The target is the regulatory protein RecX from Thermotogaceae.

Target sequence: MDEQMFEKALERAKRLLKYRLRSKWELKIRLLEAGFDEAIVEKVIQELEKKGIINDEKFAKLFADHMLNVEGYGPFRIKMKLKELKVDEATVEKAIDEVLRENDVLQIMKRILNLHRVDKSKAREYLFRRGFTPDLLELLDTEVGGADE

Starting minibinder sequence: MSFEERRRANFERARRILREIIERKPELAEEAREALEELEEQMGKEPGFPSPSEEDLRRLESLLR

All structures and binding outcomes here are computational predictions, and none has been measured.

The first design edits the starting binder, our initial reference, with Phe3→Ser, Leu28→Tyr and Phe49→Ile. Phe3, in helix 1, nestles against target Val70, Glu71, Gly72, Ile112, Leu115 and His116, while the other two only graze RecX. Predicted binding is much weaker, and no reliable pose emerges. Losing the aromatic ring is a likely cause, though the edits are not separated.

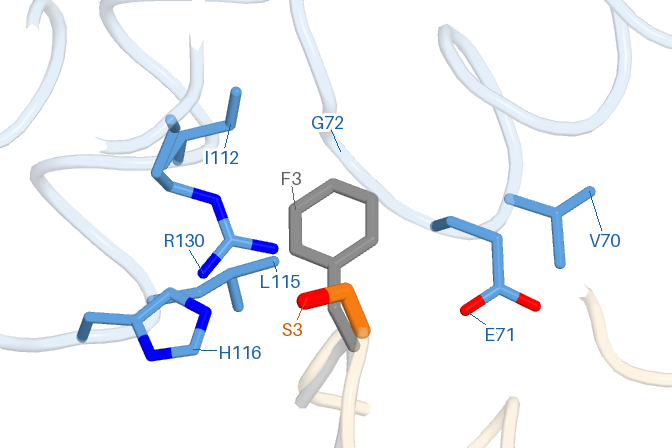
Phe3→Ser overlaid on the reference pose, with the old side chain gray, the new one orange, and target residues including Val70, Ile112 and His116 blue. These views use one predicted model apiece and draw its polar contacts as dashes; the text counts only contacts that most of the models share.

Arg7→Lys, Glu31→Arg and Glu38→Asp alter the binder's salt bridges. Arg7 pairs with target Glu71; on helix 2, Glu31 pairs with target Arg15 and Lys18, and Glu38 with Arg20, Arg22 and Arg30. The result is a large predicted loss, with no dependable placement. Arg31 may be repelled by this basic surface, although the conservative edits could also contribute.

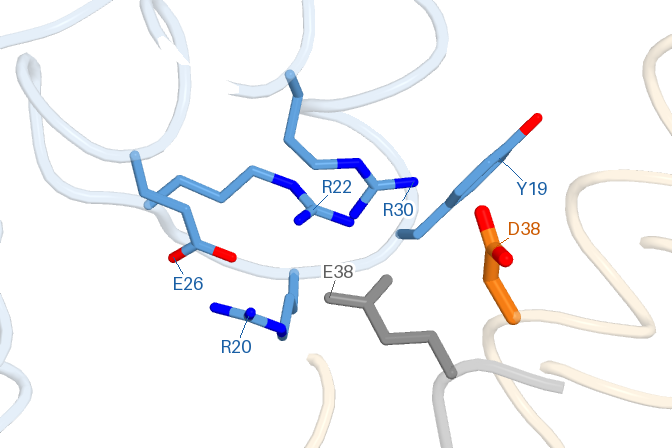
Glu38→Asp beside target Arg20, Arg22 and Arg30.

Now consider Gln42→Val, Pro52→Glu and Leu60→Ala. Gln42 and Pro52 brush target Arg20 and His66 respectively, and Leu60, in helix 3, rests on target Tyr19. This design underperforms badly in silico. Its contacts are uncertain, but alanine may leave the tyrosine poorly covered, and replacing proline may loosen the binder's loop.

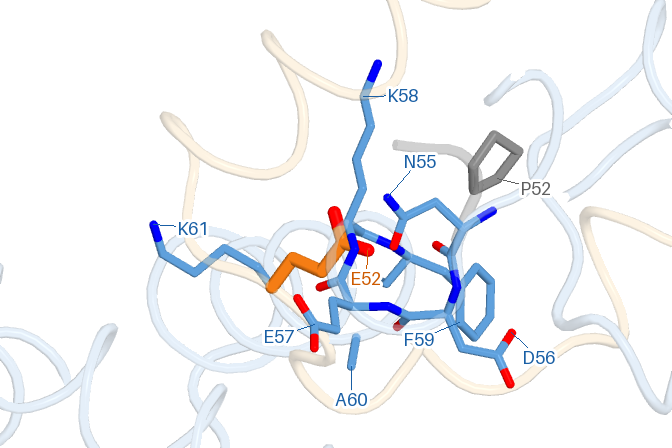
Pro52→Glu overlaid on the reference pose, with target residues Asn55 through Lys61.

Glu38→Lys comes with Pro47→Ala and Glu55→Arg. Glu38 faces the target's arginine cluster, Pro47 skims target Arg77, and Glu55 lies against target Leu21. The combination is expected to hurt greatly. No convincing complex forms in the model, plausibly because lysine brings a positive charge among the arginines.

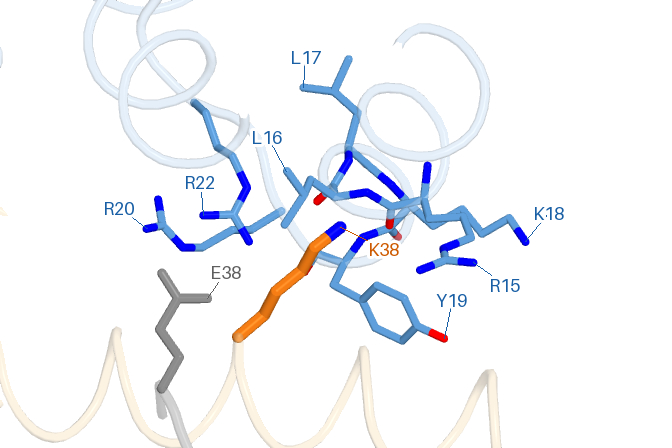
Glu38→Lys overlaid on the reference pose, with target Tyr19, Arg20 and Arg22.

The next edits are Ala35→Val, Gln42→Trp and Pro52→Asp. Ala35, in helix 2, sits against target Tyr19, whereas the others make marginal contact. A large predicted loss follows, and the pose is unresolved. Branched valine might crowd the tyrosine, but the bulky tryptophan or altered loop could equally be responsible.

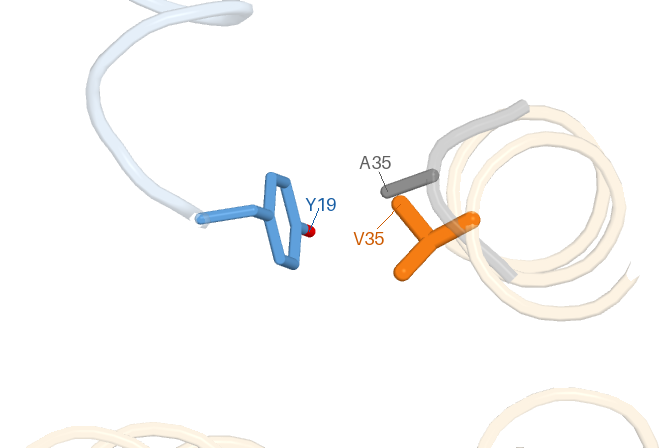
Ala35→Val next to target Tyr19.

Phe3→Tyr, Ser51→Tyr and Pro52→Phe all install aromatic side chains. Phe3 occupies the target patch around Val70, and Ser51, next to Pro52 in the loop, hydrogen-bonds to target His66 and Glu71. Predicted binding is far weaker, with no trustworthy pose. A tyrosine probably cannot reproduce serine's close-range hydrogen bonds.

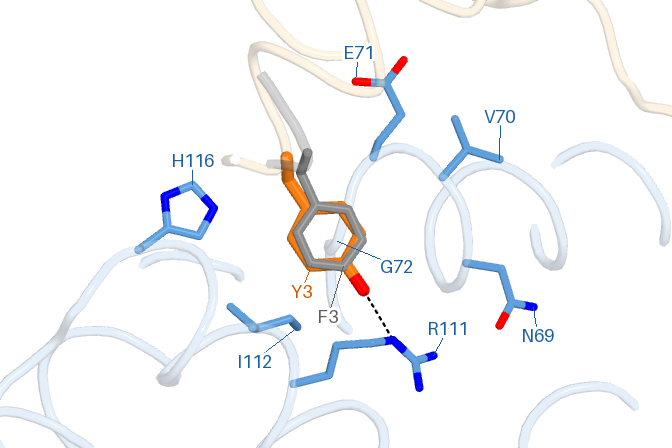
Phe3→Tyr among target Val70, Glu71, Ile112 and His116.

Take Arg7→Asp, Pro50→Val and Leu60→Phe. Arg7 pairs with target Glu71, Pro50 leans on target Phe63, Met67 and Glu71, and Leu60 meets target Tyr19. In silico, the design underperforms by a wide margin and cannot be placed reliably. Aspartate may turn attraction into repulsion, while the other edits reshape nonpolar contacts.

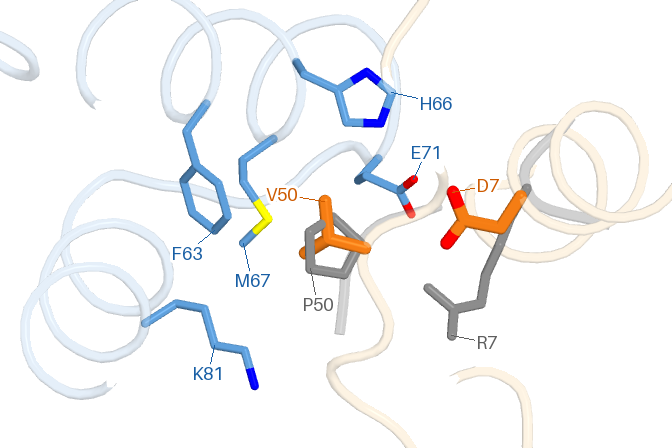
Pro50→Val and Arg7→Asp overlaid on the reference pose, with target Phe63, Met67 and Glu71.

Phe3→Tyr, Arg6→Glu and Asn10→Phe all fall in helix 1. Phe3 and Arg6 press on target Val70, with Arg6 also near target Arg111, and Asn10 lightly meets target His66 and Val70. The predicted loss is large, and the binding geometry is uncertain. Any attraction between Glu6 and target Arg111 seems insufficient, perhaps because the added bulk disturbs packing.

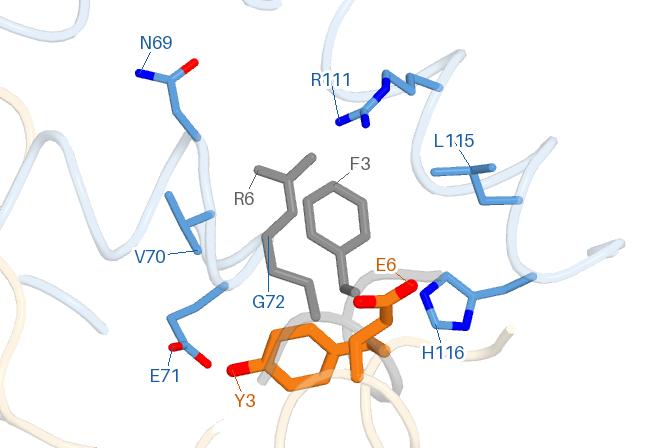
Phe3→Tyr and Arg6→Glu overlaid on the reference pose, with target Val70, Arg111 and His116.

Another design combines Leu28→Phe, Ser53→Gly and Asp56→Asn. Leu28 grazes target Lys18 and Tyr19, Ser53 rests on target His66, and Asp56 contacts target Arg20 while hydrogen-bonding to the Leu21 backbone. Predicted binding is weaker. Phe28 and Asn56 preserve the old contacts, but Gly53 hardly reaches His66, and binder Pro50 loses its packing against target Glu71. A looser loop, or less negative charge beside Arg20, could account for this.

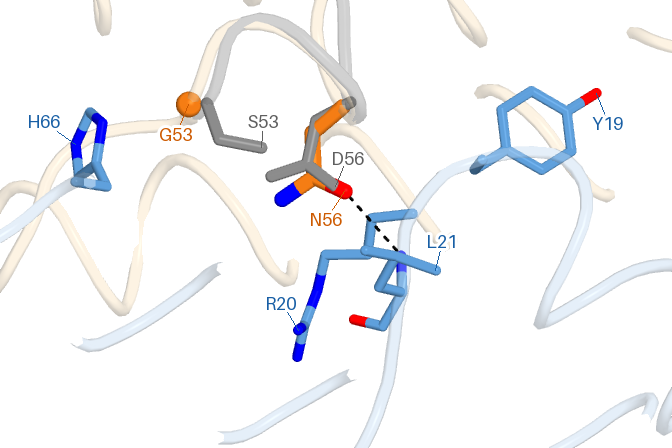
Asp56→Asn and Ser53→Gly with target Arg20, Leu21 and His66.

With Arg6→Leu, Glu38→Ile and Glu55→Asp, the residues replaced touch target Val70, the arginine cluster and Leu21 respectively. These edits are expected to hurt severely. No clear pose is found, and the likeliest explanation is that isoleucine cannot form glutamate's salt bridges.

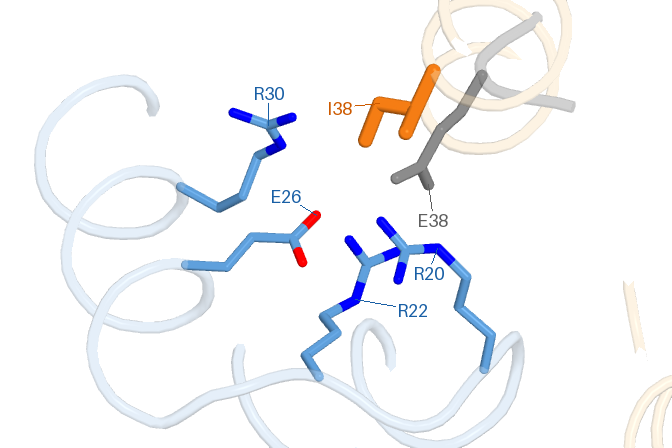
Glu38→Ile with target Arg20, Arg22, Glu26 and Arg30.

Next come Phe3→Gln, Ser53→Thr and Leu63→Asp. Phe3 covers the target's Val70 patch, Ser53 meets target His66, and Leu63, in helix 3, lies across target Lys18 and Tyr19. The design suffers a large predicted loss and has no settled pose. Polar replacements for Phe3 and Leu63 probably sacrifice hydrophobic packing in separate parts of the interface.

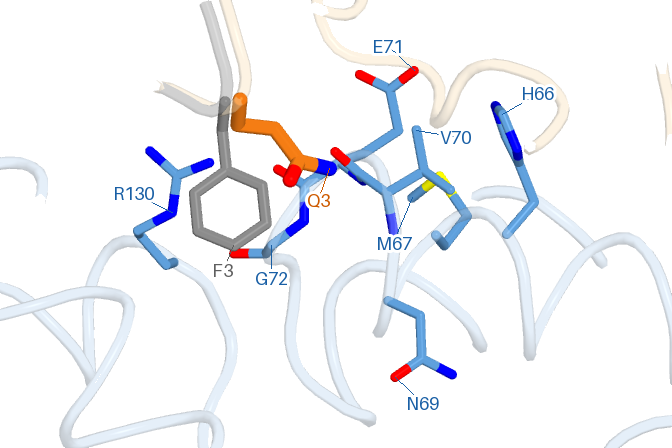
Phe3→Gln overlaid on the reference pose, with target Val70, Glu71 and Gly72.

Ile17→Leu, Gln42→Met and Met43→Glu alter helices 1 and 2. Ile17 and Met43 have no persistent target contact, and Gln42 just reaches target Arg20. This design outperforms the start in silico and becomes the reference, carrying all three edits forward. Met42 still only brushes Arg20, and Leu17 and Glu43 gain no steady partner, so the contacts do not explain the improvement.

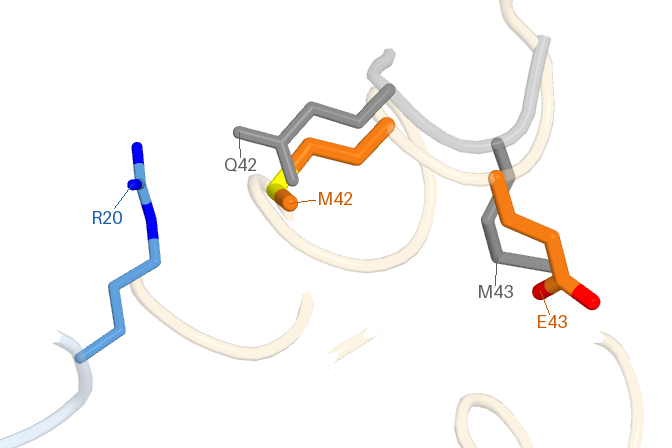
Gln42→Met and Met43→Glu with target Arg20.

On this reference, the next design makes Glu4→Asp, Glu31→Arg and Leu60→Ala. Glu4 skims target His116; Glu31 touches target Arg15, pairs with Lys18 and hydrogen-bonds to Tyr19, which binder Leu60 also contacts. Predicted binding is much weaker, without a reliable pose. Charge reversal and reduced packing around Tyr19 are both plausible causes.

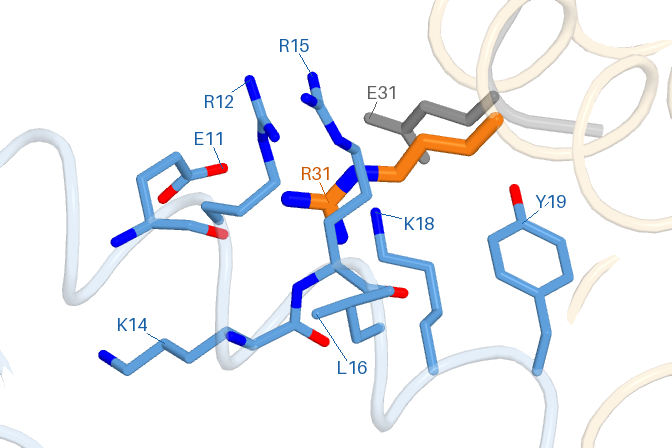
Glu31→Arg overlaid on the reference pose, with target Arg15, Lys18 and Tyr19.

Leu18→Met, Glu31→Ala and Ala35→Arg each replace a residue lying against target Tyr19. Together they bring a large predicted loss. The new contacts cannot be assigned, but alanine lacks glutamate's charge and hydrogen-bonding side chain, and arginine may be too large and too positive for this site.

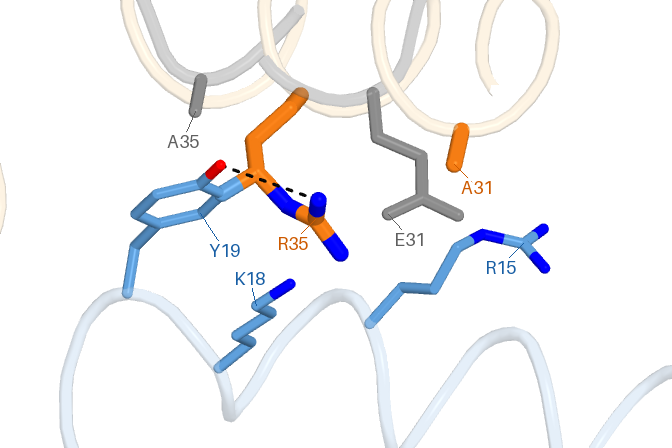
Glu31→Ala and Ala35→Arg beside target Arg15, Lys18 and Tyr19.

Consider Ala32→Phe, Glu38→Met and Pro52→Thr. Ala32 and Pro52 make glancing contact with target Tyr19 and His66 respectively, while Glu38 engages the target arginines. The design underperforms heavily in silico, leaving its placement uncertain. Losing the carboxylate is a reasonable suspect: every replacement of Glu38, even the shorter aspartate, accompanies a large predicted loss, so both charge and reach may matter.

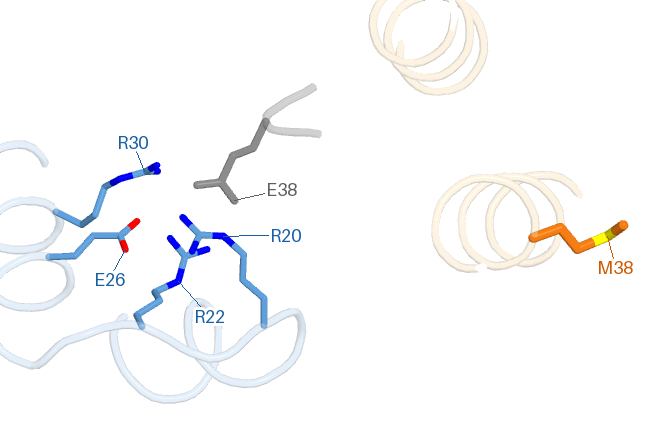
Glu38→Met overlaid on the reference pose, with target Arg20, Arg22 and Arg30.

Arg6→Gln, Glu46→Gly and Leu57→Phe lie in helix 1, the loop and helix 3. Arg6 rests on target Val70, and the others have no lasting target contact. The outcome is a predicted gain, and this design becomes the reference with all three edits kept. Gln6 only grazes Val70, while Gly46 and Phe57 find no steady partner. Elsewhere, binder Glu31 loses its salt bridge to target Lys18, and binder Glu38 is no longer close to target Glu26. Reduced repulsion might help, but no single edit can be credited.

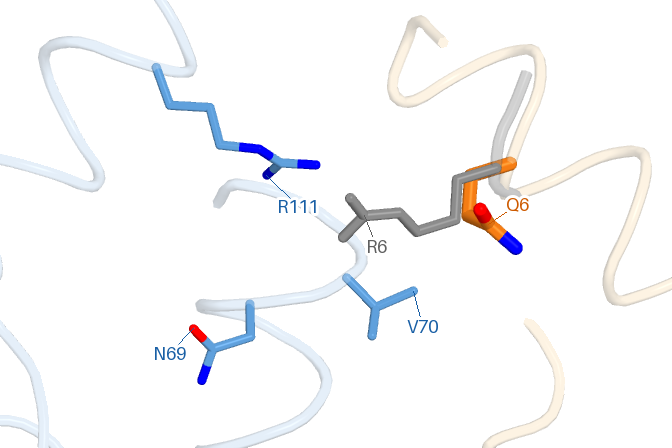
Arg6→Gln with target Asn69, Val70 and Arg111.

Now take Phe3→Tyr, Pro50→Ala and Ser51→Tyr. Phe3 fills the target's Val70 patch, Pro50 contacts target Phe63 and Met67, and Ser51 hydrogen-bonds to target His66 and Glu71. Predicted binding is far weaker. Tyr3 keeps most of the patch but loses target His116, Ala50 exchanges Met67 for His66, and Tyr51 gives up the hydrogen bonds to lie against target Arg20. Binder Met42 loses its packing on Arg20, binder Glu31 switches its salt bridge from target Arg15 to Lys18, and binder Glu38 again approaches target Glu26. The lost loop hydrogen bonds are a likely contributor.

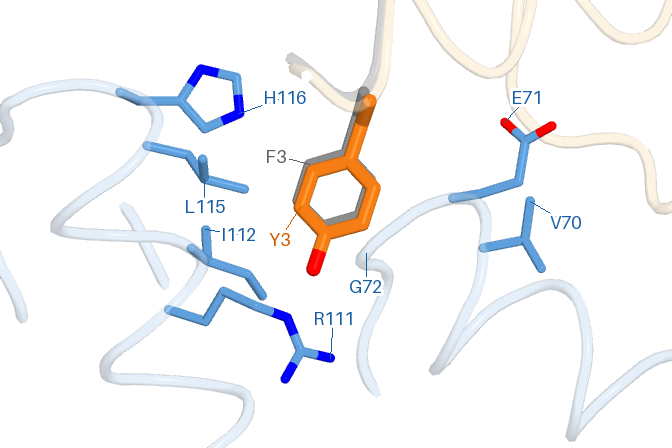
Phe3→Tyr with target Val70, Ile112, Leu115 and His116.

The best design overall carries Arg6→Gln, Ile17→Leu, Gln42→Met, Met43→Glu, Glu46→Gly and Leu57→Phe. It far outperforms the start in silico, and its interface is modelled with confidence.

Final sequence: MSFEEQRRANFERARRLLREIIERKPELAEEAREALEELEEMEGKGPGFPSPSEEDFRRLESLLR

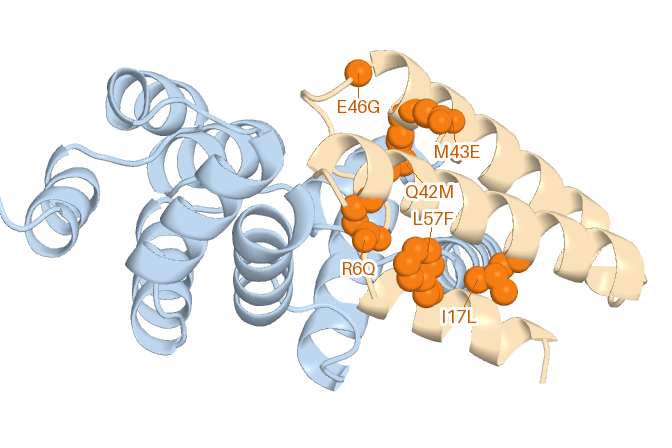
The final complex, with the target pale blue, the binder pale orange, and side chains that differ from the start as orange spheres.

Because every design changes several residues, the preferences of individual positions remain inferences. The predictions favor phenylalanine at binder position 3, against the largely nonpolar target patch around Val70, Ile112 and Leu115, and arginine at position 7 to pair with target Glu71. In the binder's loop, they favor compact residues: Pro50 against target Phe63 and Met67, Ser51 hydrogen-bonding to target His66 and Glu71, Ser53 beside His66, and Gly48 offering its backbone to target Lys81.

Around target Tyr19, the favored binder supplies a small Ala35 and nonpolar Leu18, Leu60 and Leu63. The neighboring basic surface suits acidic side chains, with Glu31 facing target Arg15, Glu38 reaching target Arg20, Arg22 and Arg30, and Asp56 beside Arg20. Binder Met42, Glu55 and Arg59 add packing around target Arg20 and Leu21.

The predictions argue against positive or uncharged replacements for Glu31 and Glu38, polar replacements at the hydrophobic contacts, and bulk at position 51. They favor keeping this core intact and editing its periphery, where both predicted gains arise.